The target is a DUF1311 domain-containing protein from Gammaproteobacteria: MTAFGKTVNDNAICNLPSAMCKLEADLLAADKELNKTYQSILQKNASGGFDDSYVSKGEIRKTLIQSQRAWLLFWDENCKAYYTLNSGGAQRNEAKMECQIDMLQERIQYLKKVYL

The starting binder is a nanobody: DVQLVESGGGLVQAGGSLRLSCAASGFTVSDASMYWGRQAPGKGREWVSGIYAFGGITAYASSVKGRFTISRDNAKNTLYLQMNNLKPEDTALYYCAKPLGLFSGADVDELLVYWGQGTQVTVSS

Backbone model:
């Protein structure tokens, strides 16, 4: 299995430049980890992990959902804006994907720090 | 802005085939993760099949794997579900969905998703 491809055989790799294949893999991994982190917070709340709070389980769930919706919309627009800064270049899609990955990783870290 | 319109449902005999379409607007289908879900009478919603934005990686519920195929046509900005060897238990309202993020697997929170209105599929024995 190569370090950079999603396909597995003896030295099999993505047919695109290896940096693009790695970005795709990293993006999918970060996206899956964000969803896992979000679901873990919902499960912790439902199981009483925040019951020492003055705030109800329902209010914690509601504010988490609202913040995640807002963050996802911001994430999408922010990386479109970054994509625009790279207009005319062959690296335009790579730049957008790097923006997407970096923001996903930061959001994951924030959610883990605050809730988990 | 985001709109999803399903079509292609209908009445079909068991063993038959249908192809569902989901016409998308407000975003580019090739850049998006999307999925098909269904809701049978008297039951909750069931995730059926998803496609991830980049690479077009697909996933299927065990109940449909081998019989259903998710695909997209970038020129028409349309998502498809090809359903073969249909069974009476496939009878449901089928809807397409676009998550706000890129995650289109079974665990996606339905409150973080744009929905279509659905198209009815009825499979007679």
């Amino acid at each position: 299995m190569t370090a950079f491809g999603k396909t597995v055989n003896d030295n099999a790799i993505c047919n695109l430049p290896s940096a693009m294949c790695k970005l795709e893999a990293d993006l999918l991994a970060a996206d899956k980890e964000l969803n896992k982190t979000y679901q873990s917070i919902l499960q912790k709340n439902a199981s009483g992990g925040f019951d020492d709070s003055y705030v109800s389980k329902g209010e914690i769930r509601k504010t988490l959902i609202q913040s995640q919706r807002a963050w996802l919309l911001f994430w999408d627009e922010n990386c479109k804006a970054y994509y625009t800064l790279n207009s005319g270049g062959a690296q335009r899609n790579e730049a957008k994907m790097e923006c997407q990955i970096d923001m996903l990783q930061e959001r994951i870290q924030y959610l883990k720090k605050v809730y988990l | 802005d985001v709109q999803l319109v399903e079509s292609g449902g209908g009445l079909v005999q068991a063993g038959g085939s249908l192809r569902l379409s989901c016409a998308a607007s407000g975003f580019t289908v090739s850049d998006a993760s999307m999925y098909w879900g269904r809701q049978a009478p008297g039951k909750g919603r069931e995730w059926v099949s998803g496609i991830y934005a980049f690479g077009g990686i697909t996933a299927y519920a065990s109940s449909v794997k081998g019989r259903f195929t998710i695909s997209r046509d970038n020129a028409k900005n349309t998502l498809y579900l090809q359903m073969n060897n249909l069974k009476p238990e496939d009878t449901a309202l089928y809807y397409c969905a676009k998550p706000l993020g890129l995650f289109s697997g079974a665990d996606v929170d339905e409150l973080l998703v744009y929905w279509g209105q659905g198209t009815q599929v009825t499979v007679s024995s």

The site is helical. The binder's CDR2 lies against target Glu24, Leu27 and Leu28, while CDR3 covers target residues from Leu27 to Gln39 and from Ile65 to Trp75. Numbering runs sequentially along each chain and follows no antibody scheme. All structures and binding outcomes here are computer predictions, not measurements. Each candidate changes the best binder so far, called the template, and is compared with it.

Binder Phe54 rests on target Glu24, Leu27 and Met97, and Leu112 on target Tyr38, Gln68 and Arg69. What do Phe54Ile and Leu112Glu do together?

They are predicted to destabilize the complex greatly, and no reliable pose emerges. Losing an aromatic ring or putting charge in a packed position could each be responsible.

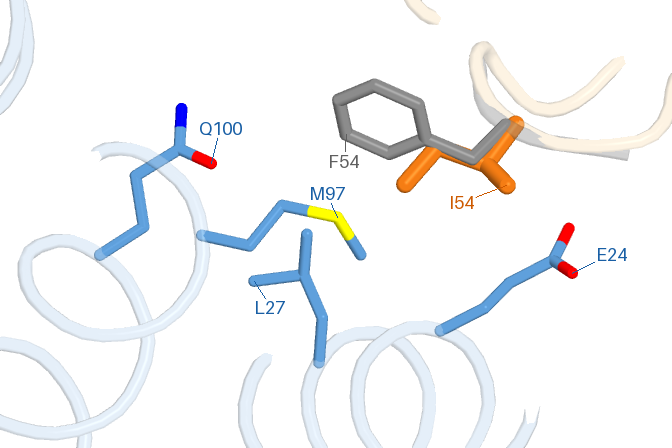
Phe54Ile laid onto the template's pose, with the old side chain gray, the new one orange, and target Glu24, Leu27, Met97 and Gln100 blue. The close-ups each come from a single predicted structure, whose polar contacts are dashed; the discussion ignores those that don't recur across predictions.

Binder Phe103 lies against target Lys32 and Asn35 and makes a backbone hydrogen bond to Asp31. How does Phe103Gln fare?

The modelled interaction is about as strong as before, so the template stays. In a shifted pose, glutamine keeps those contacts and adds packing and another hydrogen bond with Asp31, perhaps just offsetting the lost ring.

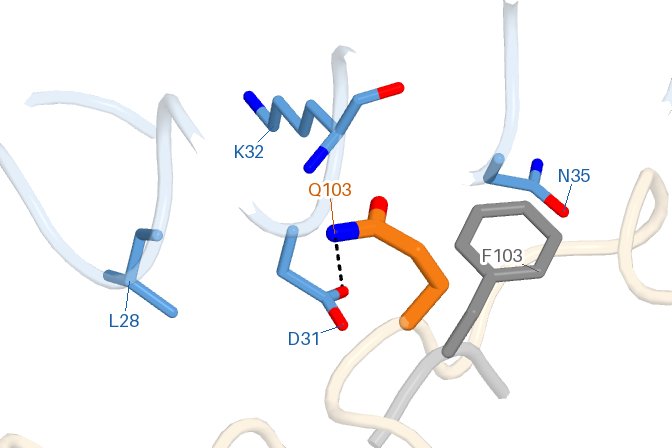
Phe103Gln beside target Leu28, Asp31, Lys32 and Asn35.

Binder Leu100 sits against target Arg69 and Leu72. What follows from enlarging it with Leu100Trp?

The calculation disfavors this candidate. Its placement is uncertain, but the indole may be too bulky for the space leucine fills.

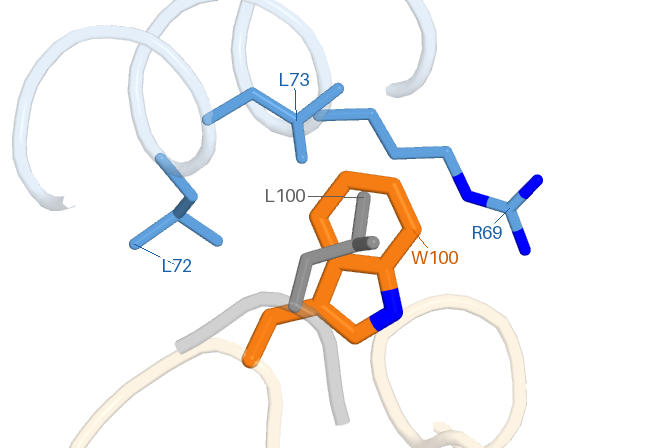
Leu100Trp beside target Arg69, Leu72 and Leu73.

What if Leu100Gln puts a polar side chain at that same contact with target Arg69 and Leu72?

The modelled interaction gets weaker, again without a dependable pose. Glutamine is near leucine in size, which suggests that nonpolar character matters here too.

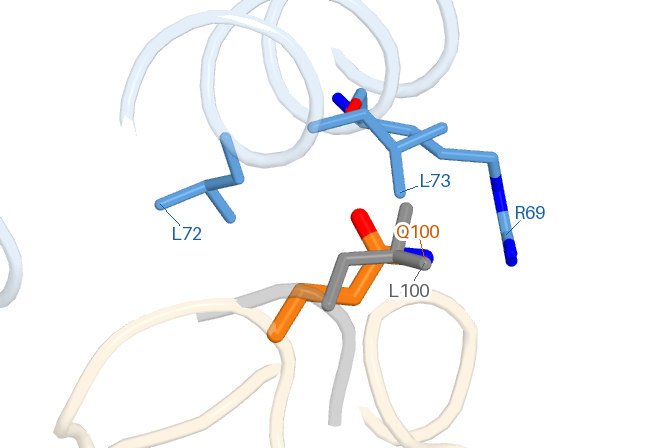
Leu100Gln with target Arg69, Leu72 and Leu73.

Binder Ile57 grazes target Leu28, while Leu111 touches target Ile65 and makes a backbone hydrogen bond to Arg69. What comes of Ile57Arg with Leu111Asn?

The pair is predicted to stabilize the complex and becomes the template. Arg57 forms a salt bridge with target Glu24, and Asn111 keeps both of leucine's contacts. The charge pairing is a plausible cause, though neither change is tested alone.

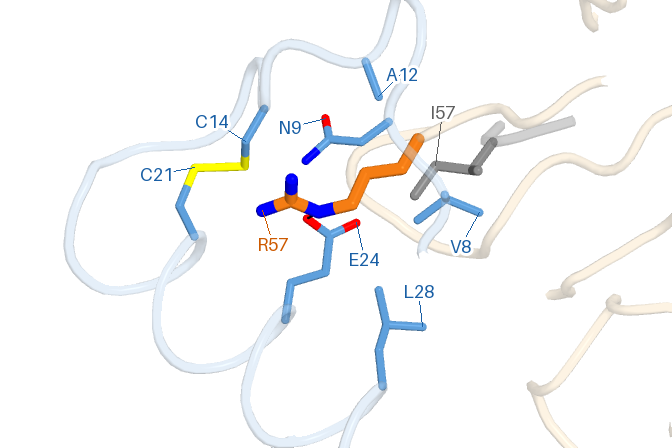
Ile57Arg among target residues including Ala12, Glu24 and Leu28.

Binder Ala59 touches target Val8, and Gly105 has no lasting partner. How do Ala59Arg and Gly105Asn affect the complex?

Its predicted stability hardly moves, and neither change is kept. Arg59 lies against target Phe4, which Asn105 only brushes, so one peripheral contact seems to replace another.

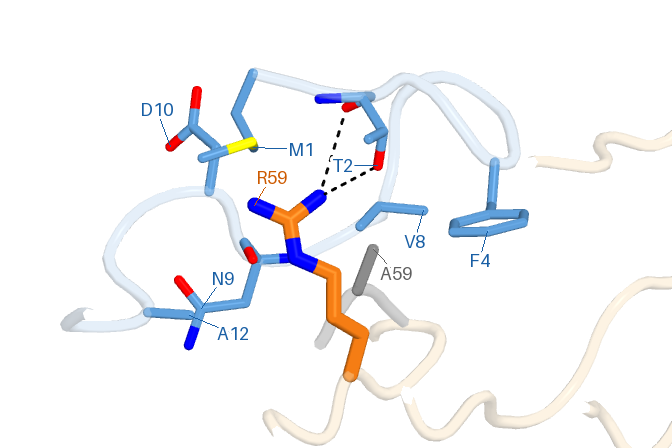
Ala59Arg near target residues including Phe4, Val8 and Asp10.

Binder Arg57 pairs with target Glu24, Ser104 has no regular contact, and Tyr114 just reaches target Leu73. What happens with Arg57Gln, Ser104Ile and Tyr114Phe?

The calculation favors this candidate, making it the template. Gln57 trades the salt bridge for packing on target Ala12, Ile104 still has no regular partner, and Phe114 settles onto Leu73. Binder Gly55 gains a backbone hydrogen bond to target Asn15, and binder Asp107 a hydrogen bond to target Asn35. A ring without its hydroxyl may suit the nonpolar Leu73, but the credit cannot be divided. The salt bridge appears dispensable.

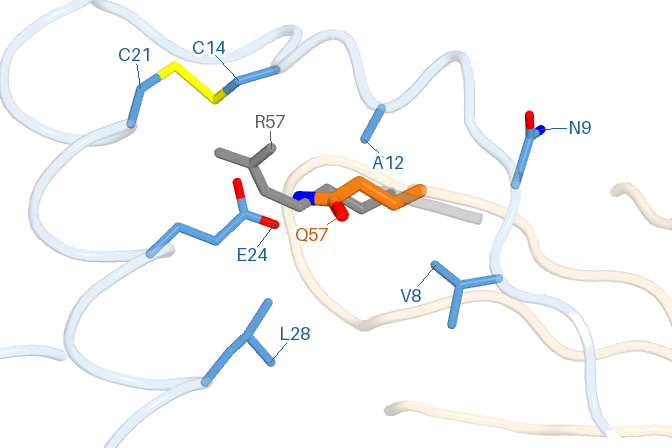
Arg57Gln among target residues including Ala12, Glu24 and Leu28.

Binder Ala106 rests on target Phe4. What does adding a charge with Ala106Asp do?

The calculation is largely indifferent, and alanine stays. Aspartate also touches Phe4, possibly with its charge left in water, while binder Gly55 loses its bond to target Asn15.

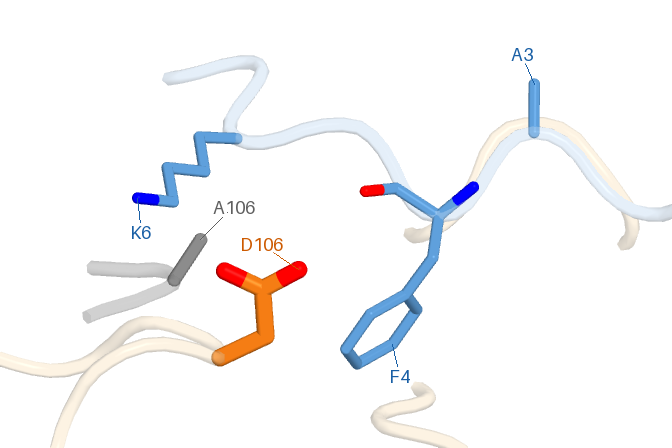
Ala106Asp beside target Ala3, Phe4 and Lys6.

Binder Leu112 now nestles among target Tyr38, Gln68, Arg69 and Leu72. How does Leu112Asp compare?

The modelled interaction gets much weaker. Asp112 only skims target Gln39, the pose moves, and binder Gly55, Leu100 and Phe103 lose contacts with target Asn15, Leu73 and Lys32, respectively. A short, charged side chain probably cannot fill leucine's place and is costly to bury.

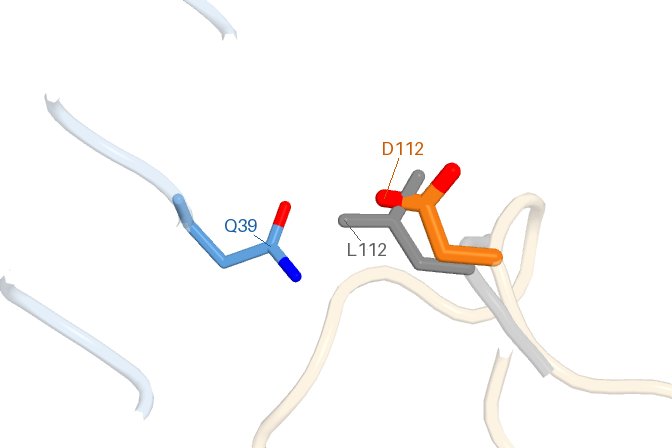
Leu112Asp near target Gln39, with the template laid onto the new pose.

With binder Ala106 on target Phe4 and Leu112 in that same niche, what is the effect of Ala106Trp plus Leu112Met?

They are predicted to destabilize the complex severely. Yet Trp106 spreads over target Thr2, Ala3 and Phe4, and Met112 keeps leucine's partners while adding target Ile65. The contacts do not explain this result, and either change could be at fault.

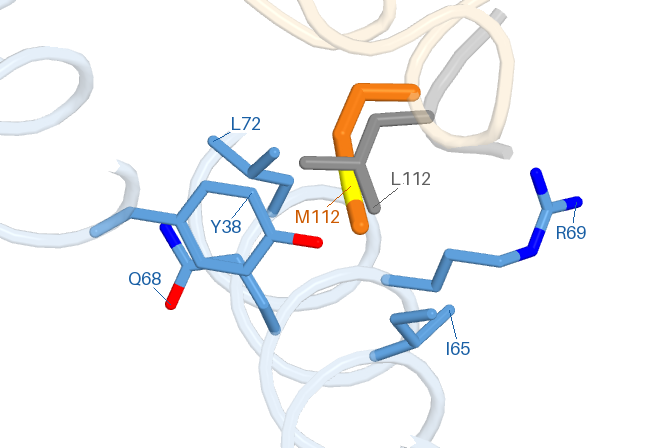
Leu112Met among target Tyr38, Ile65, Gln68, Arg69 and Leu72.

Binder Leu100 meets target Arg69, Leu72 and Leu73, while Asp107 hydrogen bonds to target Asn35 and Gln39. Where do Leu100Asn and Asp107Gly lead?

The calculation strongly disfavors them and yields no trustworthy pose. Asparagine may share glutamine's drawback at position 100, and glycine may loosen the loop.

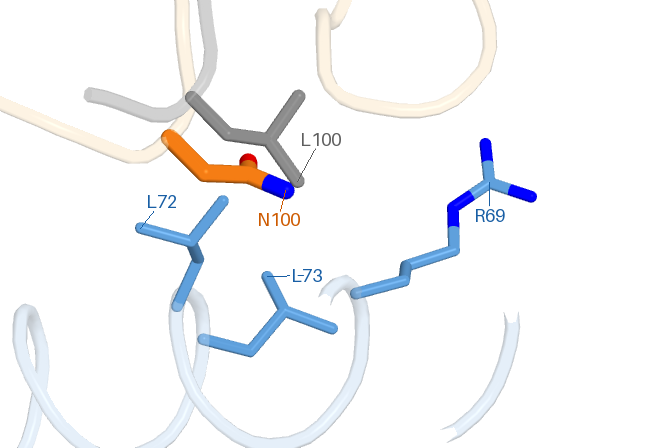
Leu100Asn beside target Arg69, Leu72 and Leu73.

Binder Thr58 hydrogen bonds to target Asn9. What does Thr58Trp bring?

The modelled interaction stays roughly level, and the template is unchanged. Trp58 leans on target Asn11 instead. Binder Phe54 reaches target Leu28 and binder Lys65 forms a salt bridge with target Asp10, while Gly55 releases target Asn15. Gains and losses seem to cancel.

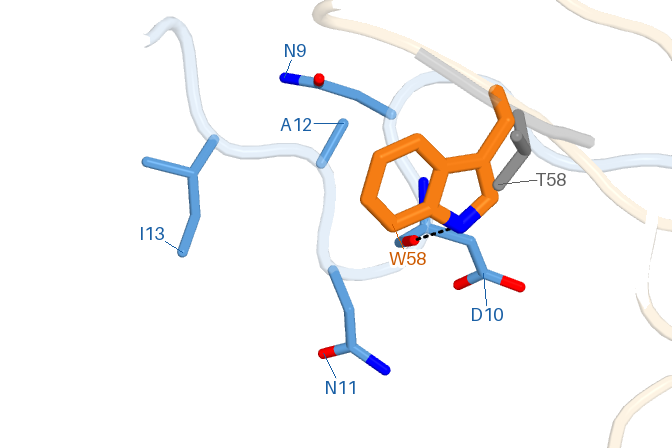
Thr58Trp along target Asn9, Asp10, Asn11, Ala12 and Ile13.

Binder Tyr52 lies on target Leu28, and Gly55 has its backbone bond to target Asn15. How do Tyr52Met and Gly55Tyr perform?

They are predicted to destabilize the complex. Met52 scarcely reaches target Glu24, and Tyr55 exchanges the bond for packing on target Leu16 and Met20. Binder Gln57 and Phe103 leave target Ala12 and Lys32, respectively. Removing one ring and inserting another in place of glycine may disturb how CDR2 sits.

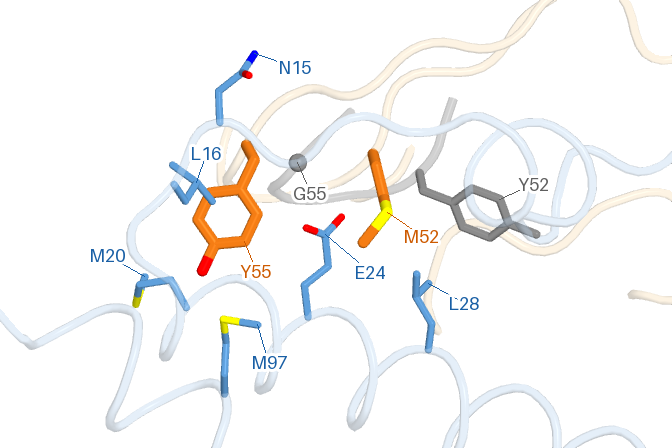
Gly55Tyr and Tyr52Met with target Asn15, Leu16, Met20, Glu24, Leu28 and Met97.

Binder Leu100 contacts target Arg69, Leu72 and Leu73, whereas Gly105 has no consistent partner. What if Leu100Trp and Gly105Asn are combined?

The modelled interaction gets weaker. Trp100 retains leucine's partners, and Asn105 bonds to target Thr7 and Asp31 and touches Lys32. The pose shifts, giving binder Tyr35, Asp109 and Trp115 new contacts, but binder Leu102 loses its packing on target Leu27 and its backbone bond to Asp31. Peripheral gains may not repay that central loss, and the result agrees with Leu100Trp alone.

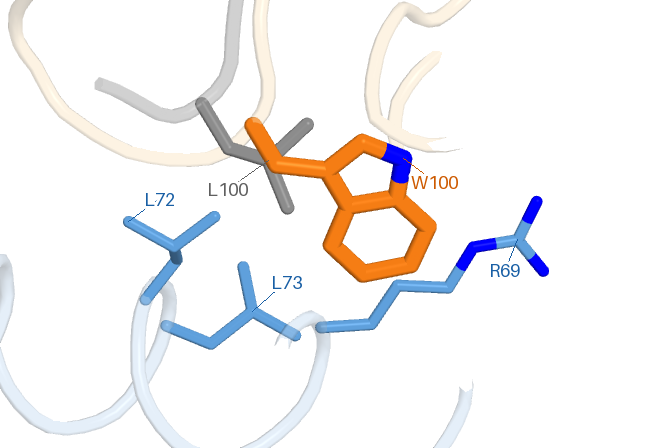
Leu100Trp against target Arg69, Leu72 and Leu73.

Binder Gly101 lightly touches target Asp31, Leu72 and Trp75, Asp109 packs against and hydrogen bonds to target Tyr38, and Asn111 engages target Ile65 and Arg69. What results from Gly101Asn, Asp109Met and Asn111Glu?

This candidate is heavily disfavored by the calculation. In an altered pose, Asn101 presses on target Asp31, Met109 touches target Tyr38 and Gln39 without the hydrogen bond, and Glu111 adds a salt bridge to target Arg61. Binder Gly55 and Asp107 also lose hydrogen bonds. Crowding at position 101 or the missing bonds may outweigh the new charge pair.

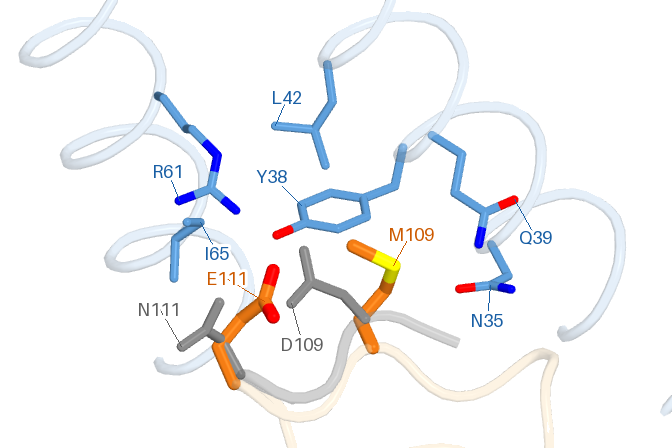
Asp109Met and Asn111Glu with target Asn35, Tyr38, Gln39, Leu42, Arg61 and Ile65.

In the current template, Phe103 touches target Lys32 and keeps its backbone bond to Asp31. What does Phe103Gln do in this setting?

It is predicted to stabilize the complex and is carried forward. Gln103 keeps the backbone bond, adds hydrogen bonds to target Asp31 and the backbone of Leu28, and lies along Asp31, Lys32 and Asn35. Binder Leu102 replaces Tyr52 against target Leu28, while binder Gly55 and Gln57 lose their contacts. An amide likely suits this polar patch. The bond to Leu28, absent when this change was neutral, may explain the difference.

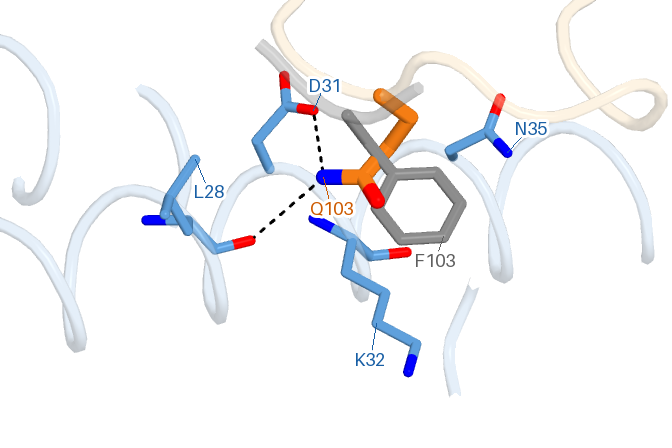
Phe103Gln with target Leu28, Asp31, Lys32 and Asn35.

Binder Pro99 and Gly105 make no sustained contact, and Phe114 rests on target Leu73. How does the complex respond to Pro99Leu, Gly105Leu and Phe114Tyr?

The modelled interaction gets far weaker. Leu99 finds no steady partner, Leu105 touches target Val8, and Tyr114 stays on Leu73. The pose moves, and although binder Gln57 regains target Ala12, Gln103 loses its added hydrogen bonds. Replacing proline and glycine may reshape CDR3, but no single change is isolated.

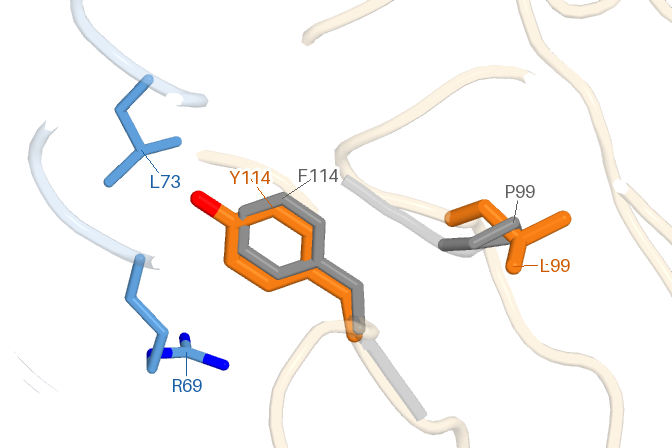
Phe114Tyr and Pro99Leu with target Arg69 and Leu73.

The best design overall carries Ile57Gln, Phe103Gln, Ser104Ile, Leu111Asn and Tyr114Phe relative to the start. Its interface is confidently modelled, and its predicted interaction is far stronger than the starting binder's: DVQLVESGGGLVQAGGSLRLSCAASGFTVSDASMYWGRQAPGKGREWVSGIYAFGGQTAYASSVKGRFTISRDNAKNTLYLQMNNLKPEDTALYYCAKPLGLQIGADVDENLVFWGQGTQVTVSS

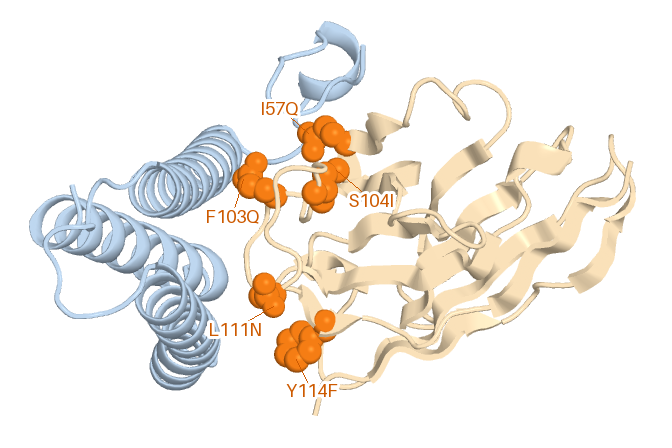
The whole final complex, with the target pale blue, the binder pale orange and the side chains that differ from the start as orange spheres.

Against this target, the predictions favor an interface carried mainly by CDR3. They prefer leucine at binder position 100, against target Arg69, Leu72 and Leu73, and at 112, against target Tyr38, Gln68, Arg69 and Leu72. The best design extends this nonpolar packing with Leu102 on target Leu27, Leu28 and Trp75, Phe114 on target Leu73, and CDR2's Phe54 on target Glu24 and Leu27, although none of these is tested alone.

For the polar part of the site, the predictions favor glutamine at binder position 103 when it can bond to both target Asp31 and the Leu28 backbone. The best design also keeps Asp109 bonded to target Tyr38, with backbone bonds from binder positions 107 and 111 to target Gln39 and Arg69.

The predictions argue against an acidic residue at binder position 112 and a bulky or polar one at 100. Less certainly, they discourage replacing binder Gly55, Pro99 or Gly101, which may shape the loops. Extra contacts with the target's N-terminal stretch offer little predicted gain in themselves.